Changing a nanobody's interface with ribosomal protein uL18

The target was the bacterial large ribosomal subunit protein uL18: MIKSVSRNKIRTKRRLRLRKKVLGNAESPRLSIFKSLKYIYIQAIDDAVGNTIVSLTTAAKSFQSENSGLKSFANKDAAKALGTQFAAVLKEKKITRARFDRSGYKYHGTVKELADAIREGGIEV

The starting binder was a 121-residue nanobody: QVQLVESGGGLVQAGGSLRLSCAASGFTSSMSFFHWYRQAPGKEREWVAAIMPDTGSTHYADSVKGRFTISRDNAKNTVYLQMNSLKPEDTAVYYCNVEIMDPDRGHYEYWGQGTQVTVSS

Predicted starting complex, target first:
Amino acid sequence: MIKSVSRNKIRTKRRLRLRKKVLGNAESPRLSIFKSLKYIYIQAIDDAVGNTIVSLTTAAKSFQSENSGLKSFANKDAAKALGTQFAAVLKEKKITRARFDRSGYKYHGTVKELADAIREGGIEV
Amino acid sequence: QVQLVESGGGLVQAGGSLRLSCAASGFTSSMSFFHWYRQAPGKEREWVAAIMPDTGSTHYADSVKGRFTISRDNAKNTVYLQMNSLKPEDTAVYYCNVEIMDPDRGHYEYWGQGTQVTVSS
């Protein structure tokens, strides 16, 4: 008789709770960042209600049209442009503080450039 | 060999719904970024939606937000695009795309052959 399945689910839920130590709300949302070779993706998340407040990506036609001079949509220049736009959208929503979610990605290079551009745009991260 | 096979396209009246499928084979990777693109006649291919490797993060083009939903079934290695409230402007060939990031082998990108979606007024 095997009764270990419930224990695995309990451990998984526990690990998920520990990772959710970086939680955002409407006033200070959590920034979730993904980067592929071609694109950068960022969201500002209100974890209290499970809502995405802002979602931007360099994959969008609107971003690429506004930034047609970029040679890549996944490099540091693209991250700077995306971060500047992201900060502007946050400020339009009267959001001036955010929490960077470091789980899932190393904080250097392009991801750091994105975060720096958000800070330069007036968002306390 | 990596293959992406789209299905589920067809003719539908405006306001209707379709669900596209993209069956992926020839790889298993937790670092796979799936995309849907579309190309209308006479226009450039445009990005529509993406689903991140972490199974919960999705992104959408502004023109489809609230109407389209991307999802994935890792057991079937299949990605879906649920398209609701379809408009004539959604008429296009829809392409599945995957970016696979492999720490040992680098980055690879693959495209499906496409499936036609036609929305009549």

The nanobody sat on the target's strands around Phe34, Tyr41 and Gln43, on the loop from Ser36 to Tyr39, and on the stretch from Ser55 to Lys61. All the structures and binding outcomes we will see were computed, and none was measured. Residues are numbered straight along each chain, without an antibody scheme. Mutations were always in the binder, and each variant was built on the best design so far, the current lead.

We began with Phe33Ile/Thr55Val. Phe33, in CDR1, lay against the target's Phe34, Lys35, Ser36 and Tyr41, while Thr55, in CDR2, had no steady partner. The predicted call: binding was down. The pose shifted, and the isoleucine reached only the target's Phe34, probably because it could not cover what a flat ring had.

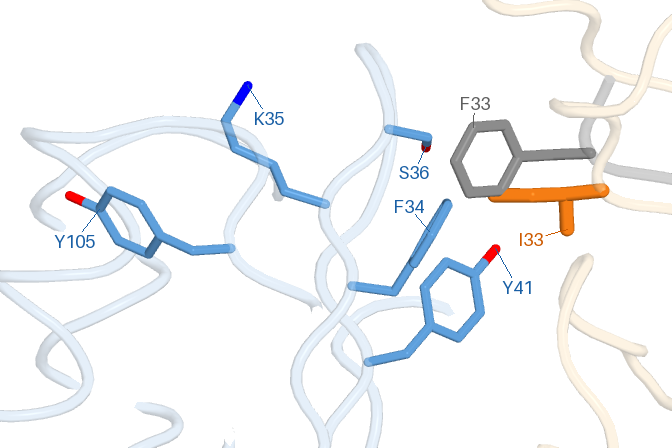
Phe33Ile beside the target's Phe34, Lys35, Ser36 and Tyr41, with the old side chain gray, the new one orange and target residues blue. Only one of the repeated predictions is pictured each time, with dashes for its possible hydrogen bonds; the text goes by what most predictions agree on, which may be fewer bonds.

Next came Ser57Asp/His59Asn/Glu109Ser. In CDR2, Ser57 grazed the target's Phe34 and Gln43, and His59 rested on its Tyr41 and Gln43 and hydrogen-bonded to its Ser55. Glu109, in CDR3, formed a salt bridge with the target's Lys38. One would have expected this variant to bind far more weakly than the lead. No reliable pose emerged, perhaps because a ring and a charge pair went together.

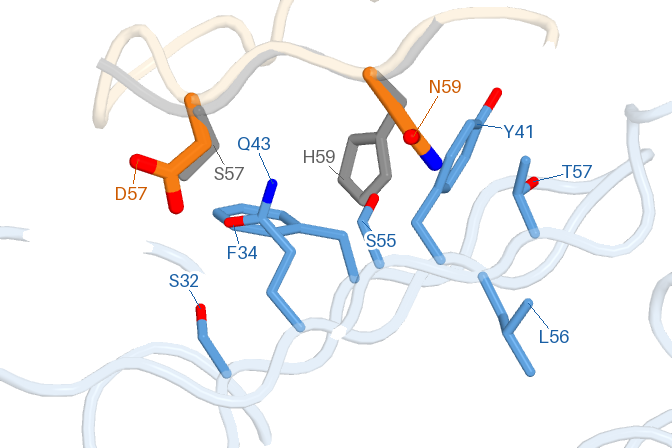
His59Asn and Ser57Asp, overlaid on the lead's pose, near the target's Phe34, Tyr41, Gln43 and Ser55.

In Pro53Val/Glu99Ile, the proline had touched the target's Phe34, and the CDR3 glutamate had hydrogen-bonded to its Ser36 and Lys38 backbone. The modelled binder engaged the target much less tightly, with no convincing placement. Isoleucine's side chain cannot make those bonds, although losing the proline's rigidity may also have mattered.

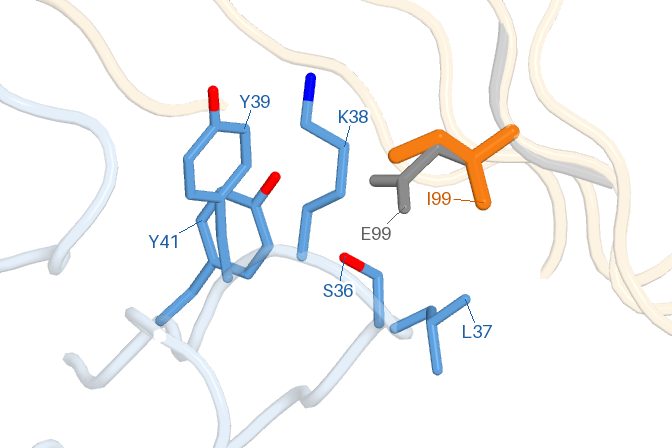
Glu99Ile, overlaid on the lead's pose, by the target's Ser36 to Tyr39.

Phe33Ile/Asp54Ser replaced the CDR1 ring again, along with a CDR2 aspartate that had no lasting contact. The pair was predicted to be very detrimental, and the pose became uncertain. The missing ring was the likelier cause, though it was not tested alone.

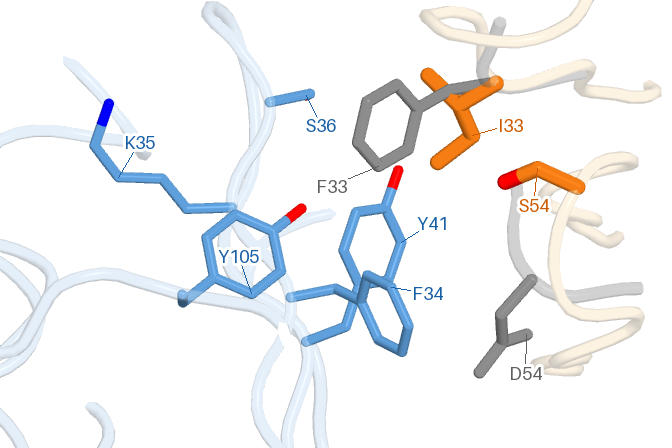
Phe33Ile and Asp54Ser, overlaid on the lead's pose, near the target's Phe34, Ser36 and Tyr41.

Phe33Trp/Ser57Gly enlarged that ring and removed the serine side chain that grazed the target. When evaluated, it hurt computed binding badly and gave no dependable pose. Tryptophan may have been too bulky, or glycine may have loosened CDR2.

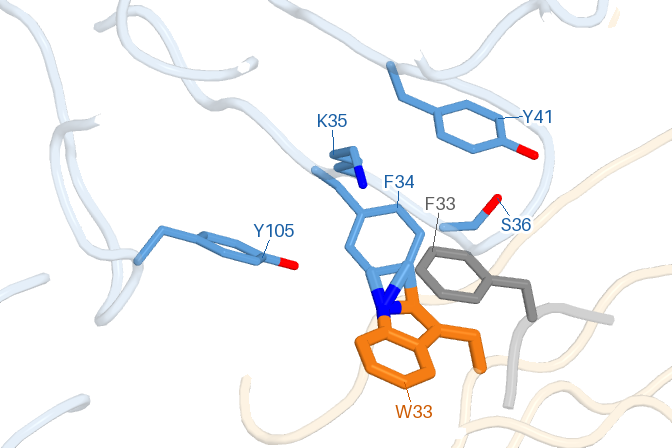
Phe33Trp beside the target's Phe34, Lys35, Ser36 and Tyr41.

Phe33Ile/Asp54Glu/His107Arg changed the ring, the free aspartate and a CDR3 histidine that leaned on the target's Leu37. Here the prediction was that binding fell sharply. The binder found no clear seat, plausibly because it had lost two rings, and arginine brought positive charge toward a loop containing lysine.

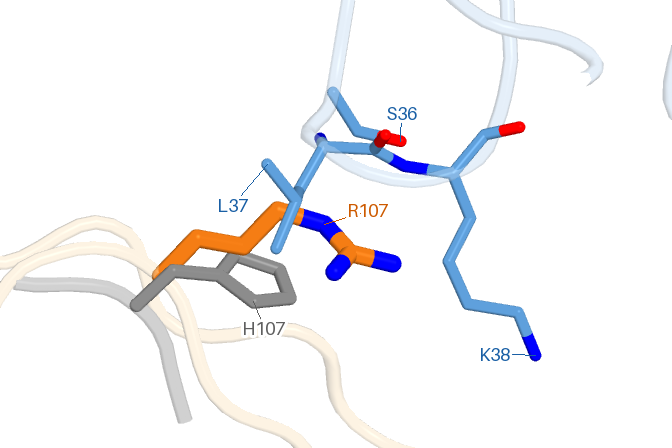
His107Arg, overlaid on the lead's pose, near the target's Ser36, Leu37 and Lys38.

Asp54Gln/Ser57Arg altered the same free aspartate and the serine beside the target's Phe34 and Gln43. This variant was expected to bind far more weakly, and its placement was unresolved. The sparse original contacts did not explain that, though a long, positive arginine might have fitted poorly against this basic protein.

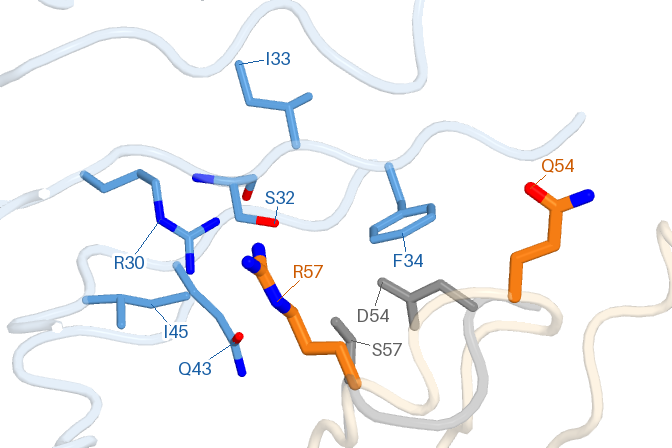
Asp54Gln and Ser57Arg, overlaid on the lead's pose, near the target's Arg30, Phe34 and Gln43.

Then came Ser32Tyr/His59Tyr. Ser32, in CDR1, had no steady contact, and His59 met the target's Tyr41, Gln43 and Ser55. In the model, this binder engaged the target more tightly, and it became the current lead. Tyr59 gave up the hydrogen bond but spread across the target's Tyr41, Ile42, Gln43, Leu56 and Thr57. The binder's Tyr37 and Asp62 also gained hydrogen bonds to the target's Lys38 and Ser62, respectively. Since Tyr32 had no stable partner, the larger ring at 59, covering two strands, was the probable source of the gain.

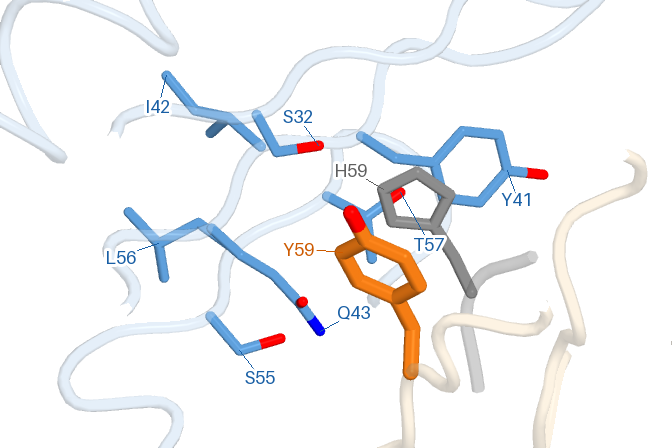
His59Tyr with the target's Tyr41, Ile42, Gln43, Leu56 and Thr57.

On that lead we had Ala50Pro/Asp104Asn/Glu109Ile. Ala50, in CDR2, touched the target's Tyr41, Asp104 in CDR3 was free, and Glu109 paired with the target's Lys38. The combination was predicted to be strongly detrimental and left no trustworthy pose. Isoleucine could not form the salt bridge, and proline may have distorted the binder's strand.

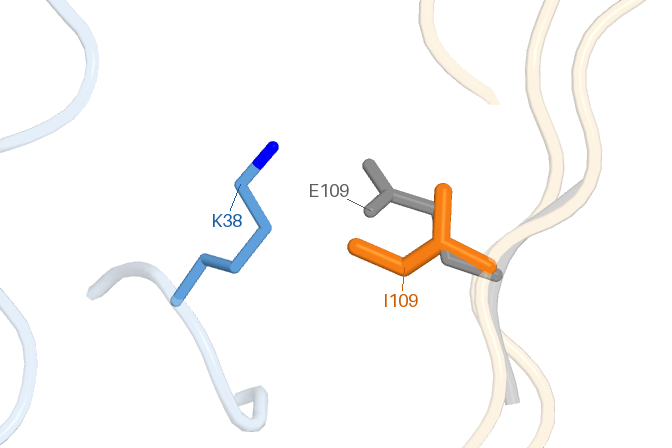
Glu109Ile, overlaid on the lead's pose, beside the target's Lys38.

Asp104Phe/Glu109Lys revisited the free aspartate and the salt-bridging glutamate. It greatly hurt modelled binding, and no pose stood out. A lysine facing the target's Lys38 would presumably have turned attraction into repulsion.

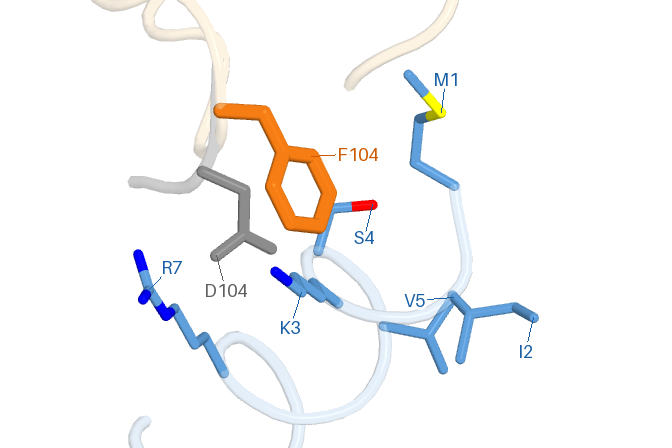
Asp104Phe, overlaid on the lead's pose, near the target's Met1 to Val5 and Arg7.

His35Phe/Tyr59Glu/Glu99Asp changed three contacts. His35, in CDR1, touched the target's Tyr39 and hydrogen-bonded to its Tyr41, Tyr59 spanned the strands, and Glu99 held the Ser36 loop. The computed call: binding was far down, without a credible pose. Phenylalanine lacked the hydrogen bond, glutamate lacked the ring and aspartate had a shorter reach, so any of them could have contributed.

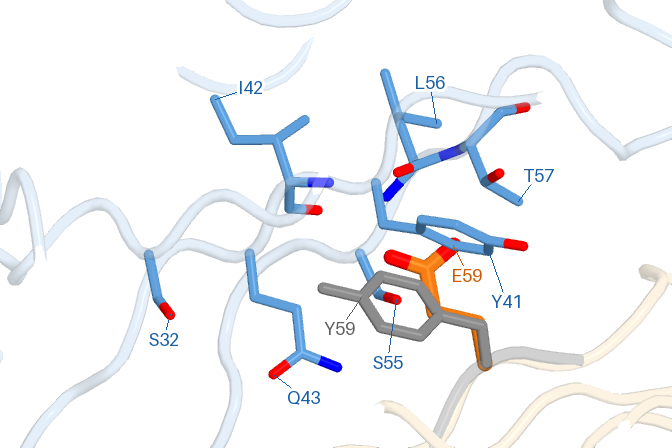
Tyr59Glu, overlaid on the lead's pose, by the target's Tyr41, Gln43, Leu56 and Thr57.

In Phe33Gln/Arg105Tyr, the ring had been covering the target's Phe34, Ser36 and Tyr41, while the CDR3 arginine had no regular partner. One would have expected much weaker binding from this variant. Gln33 made a hydrogen bond to the target's Lys35 backbone, but the pose moved and the binder's Tyr37 lost its bonds to the target's Lys38 and Tyr39. A polar contact apparently could not replace the aromatic packing.

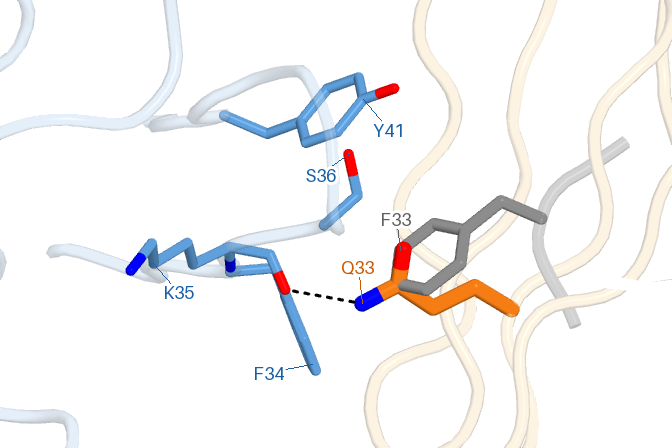
Phe33Gln among the target's Phe34, Lys35, Ser36 and Tyr41.

Ser30Gly/Asp102Tyr/Asp104Gly changed one CDR1 and two CDR3 residues, none in steady contact. This binder was predicted to engage the target more tightly and took over as the current lead. The new residues had no lasting contacts either, but the binder's Glu109 now lay against the target's Lys38 as well as pairing with its charge. An indirect effect on loop shape was possible, with no single mutation earning the credit.

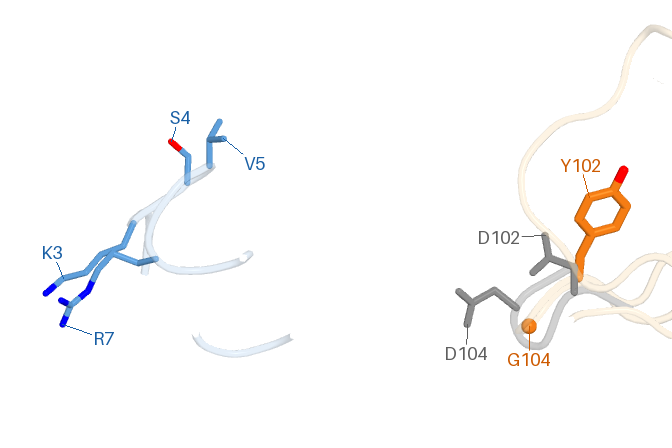
Asp104Gly and Asp102Tyr near the target's Lys3, Ser4, Val5 and Arg7.

Asp54Gly/Tyr108Glu followed, changing a CDR2 and a CDR3 residue that also lacked steady partners. It was predicted to be beneficial and became the current lead. Neither new residue gained a contact, and the extra packing by the binder's Glu109 disappeared, so contacts did not explain the improvement.

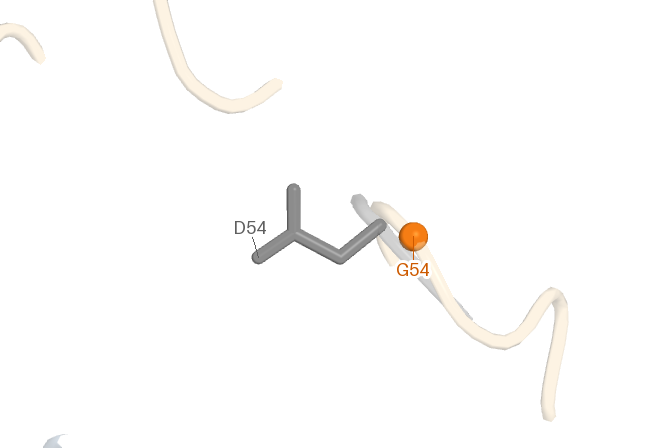
Asp54Gly, with no target residue close enough to be drawn.

In Ser57Ala/Glu99Pro, the serine had brushed the target's Phe34 and Gln43, and the glutamate had hydrogen-bonded to its Ser36 and the backbone of its Leu37 and Lys38. The change severely hurt predicted binding and left the pose in doubt. Proline offered no side-chain hydrogen bonds and may have bent the base of CDR3.

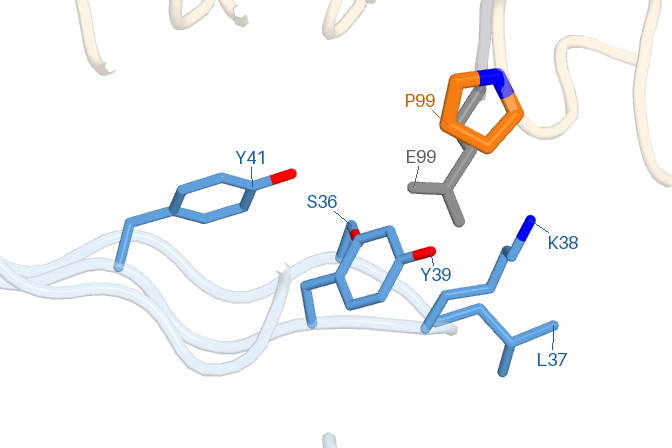
Glu99Pro, overlaid on the lead's pose, by the target's Ser36, Leu37 and Lys38.

Tyr32Gly/Phe33Ile/Tyr59His replaced a free tyrosine, the ring by the target's Phe34 and the ring spanning its strands. The model's call: binding was steeply down. The pose slid, and Ile33 only skimmed the target's Ser36 and Tyr41. His59 recovered the bond to the target's Ser55 but lost its Leu56 and Thr57. Reduced coverage at both positions probably contributed.

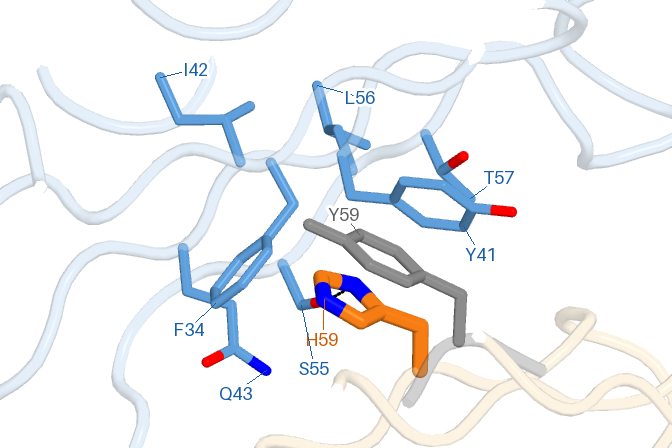
Tyr59His with the target's Tyr41, Gln43, Ser55, Leu56 and Thr57.

Pro53Ile/Tyr59Asn replaced the proline on the target's Phe34 and that same strand-spanning tyrosine. The variant was expected to bind far more weakly, and it had no well-defined pose. Asparagine was probably too small to bridge the strands, though the proline's loss could not be separated out.

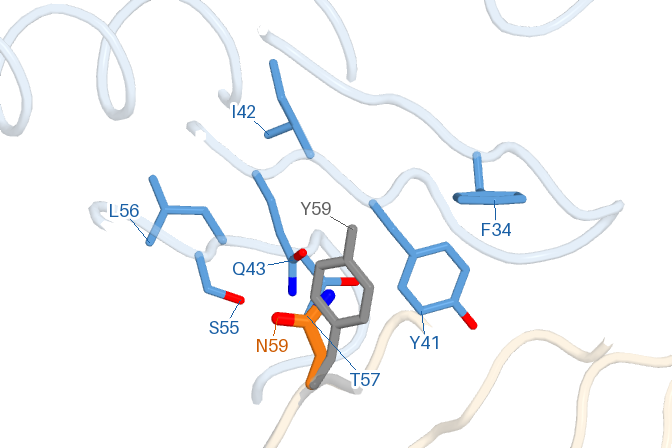
Tyr59Asn, overlaid on the lead's pose, near the target's Tyr41, Gln43, Leu56 and Thr57.

The best design overall carried Ser30Gly/Ser32Tyr/Asp54Gly/His59Tyr/Asp102Tyr/Asp104Gly/Tyr108Glu. It had a confidently modelled interface and was predicted to bind far better than the start.

Its sequence was: QVQLVESGGGLVQAGGSLRLSCAASGFTSGMYFFHWYRQAPGKEREWVAAIMPGTGSTYYADSVKGRFTISRDNAKNTVYLQMNSLKPEDTAVYYCNVEIMYPGRGHEEYWGQGTQVTVSS

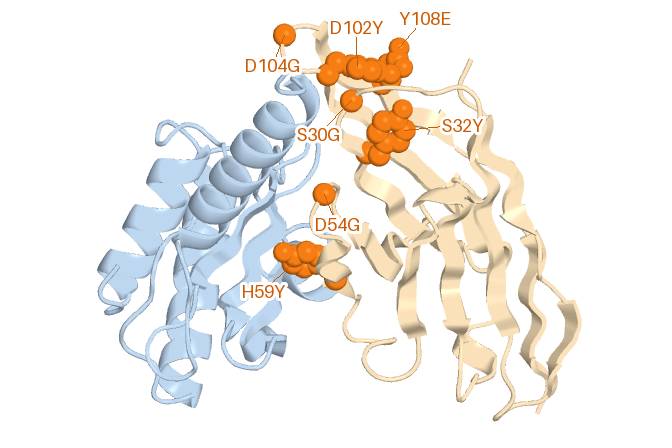
The whole final complex, with the target pale blue, the binder pale orange and side chains that differ from the start as orange spheres.

So what did this target want? The predictions favored aromatic cover for its strands, with the binder's Phe33 over the target's Phe34 and Tyr41, and Tyr59 reaching across to its Leu56 and Thr57. For the target's Ser36 to Tyr39 loop they favored polar partners: Glu99 for hydrogen bonds, Glu109 for the salt bridge to the target's Lys38, and the binder's His35 and Tyr37 alongside. The binder's Met52 and Pro53 added nonpolar contact with the target's Phe34, and its Met101 and His107 met the target's Leu37. From the framework, Trp47 rested on the target's Thr57, Ala59 and Ala60, and Glu46 paired with its Lys61.

The predictions argued against swapping Phe33, even for tryptophan, against shrinking residue 59, and against replacing the glutamate at 99 or 109. Every variant that changed Pro53 or Ser57 also fared poorly. Because mutations always came in groups, these remain inferences. Apart from Tyr59, the favored mutations all lay at positions without steady target contact, leaving the rest of the binding face intact.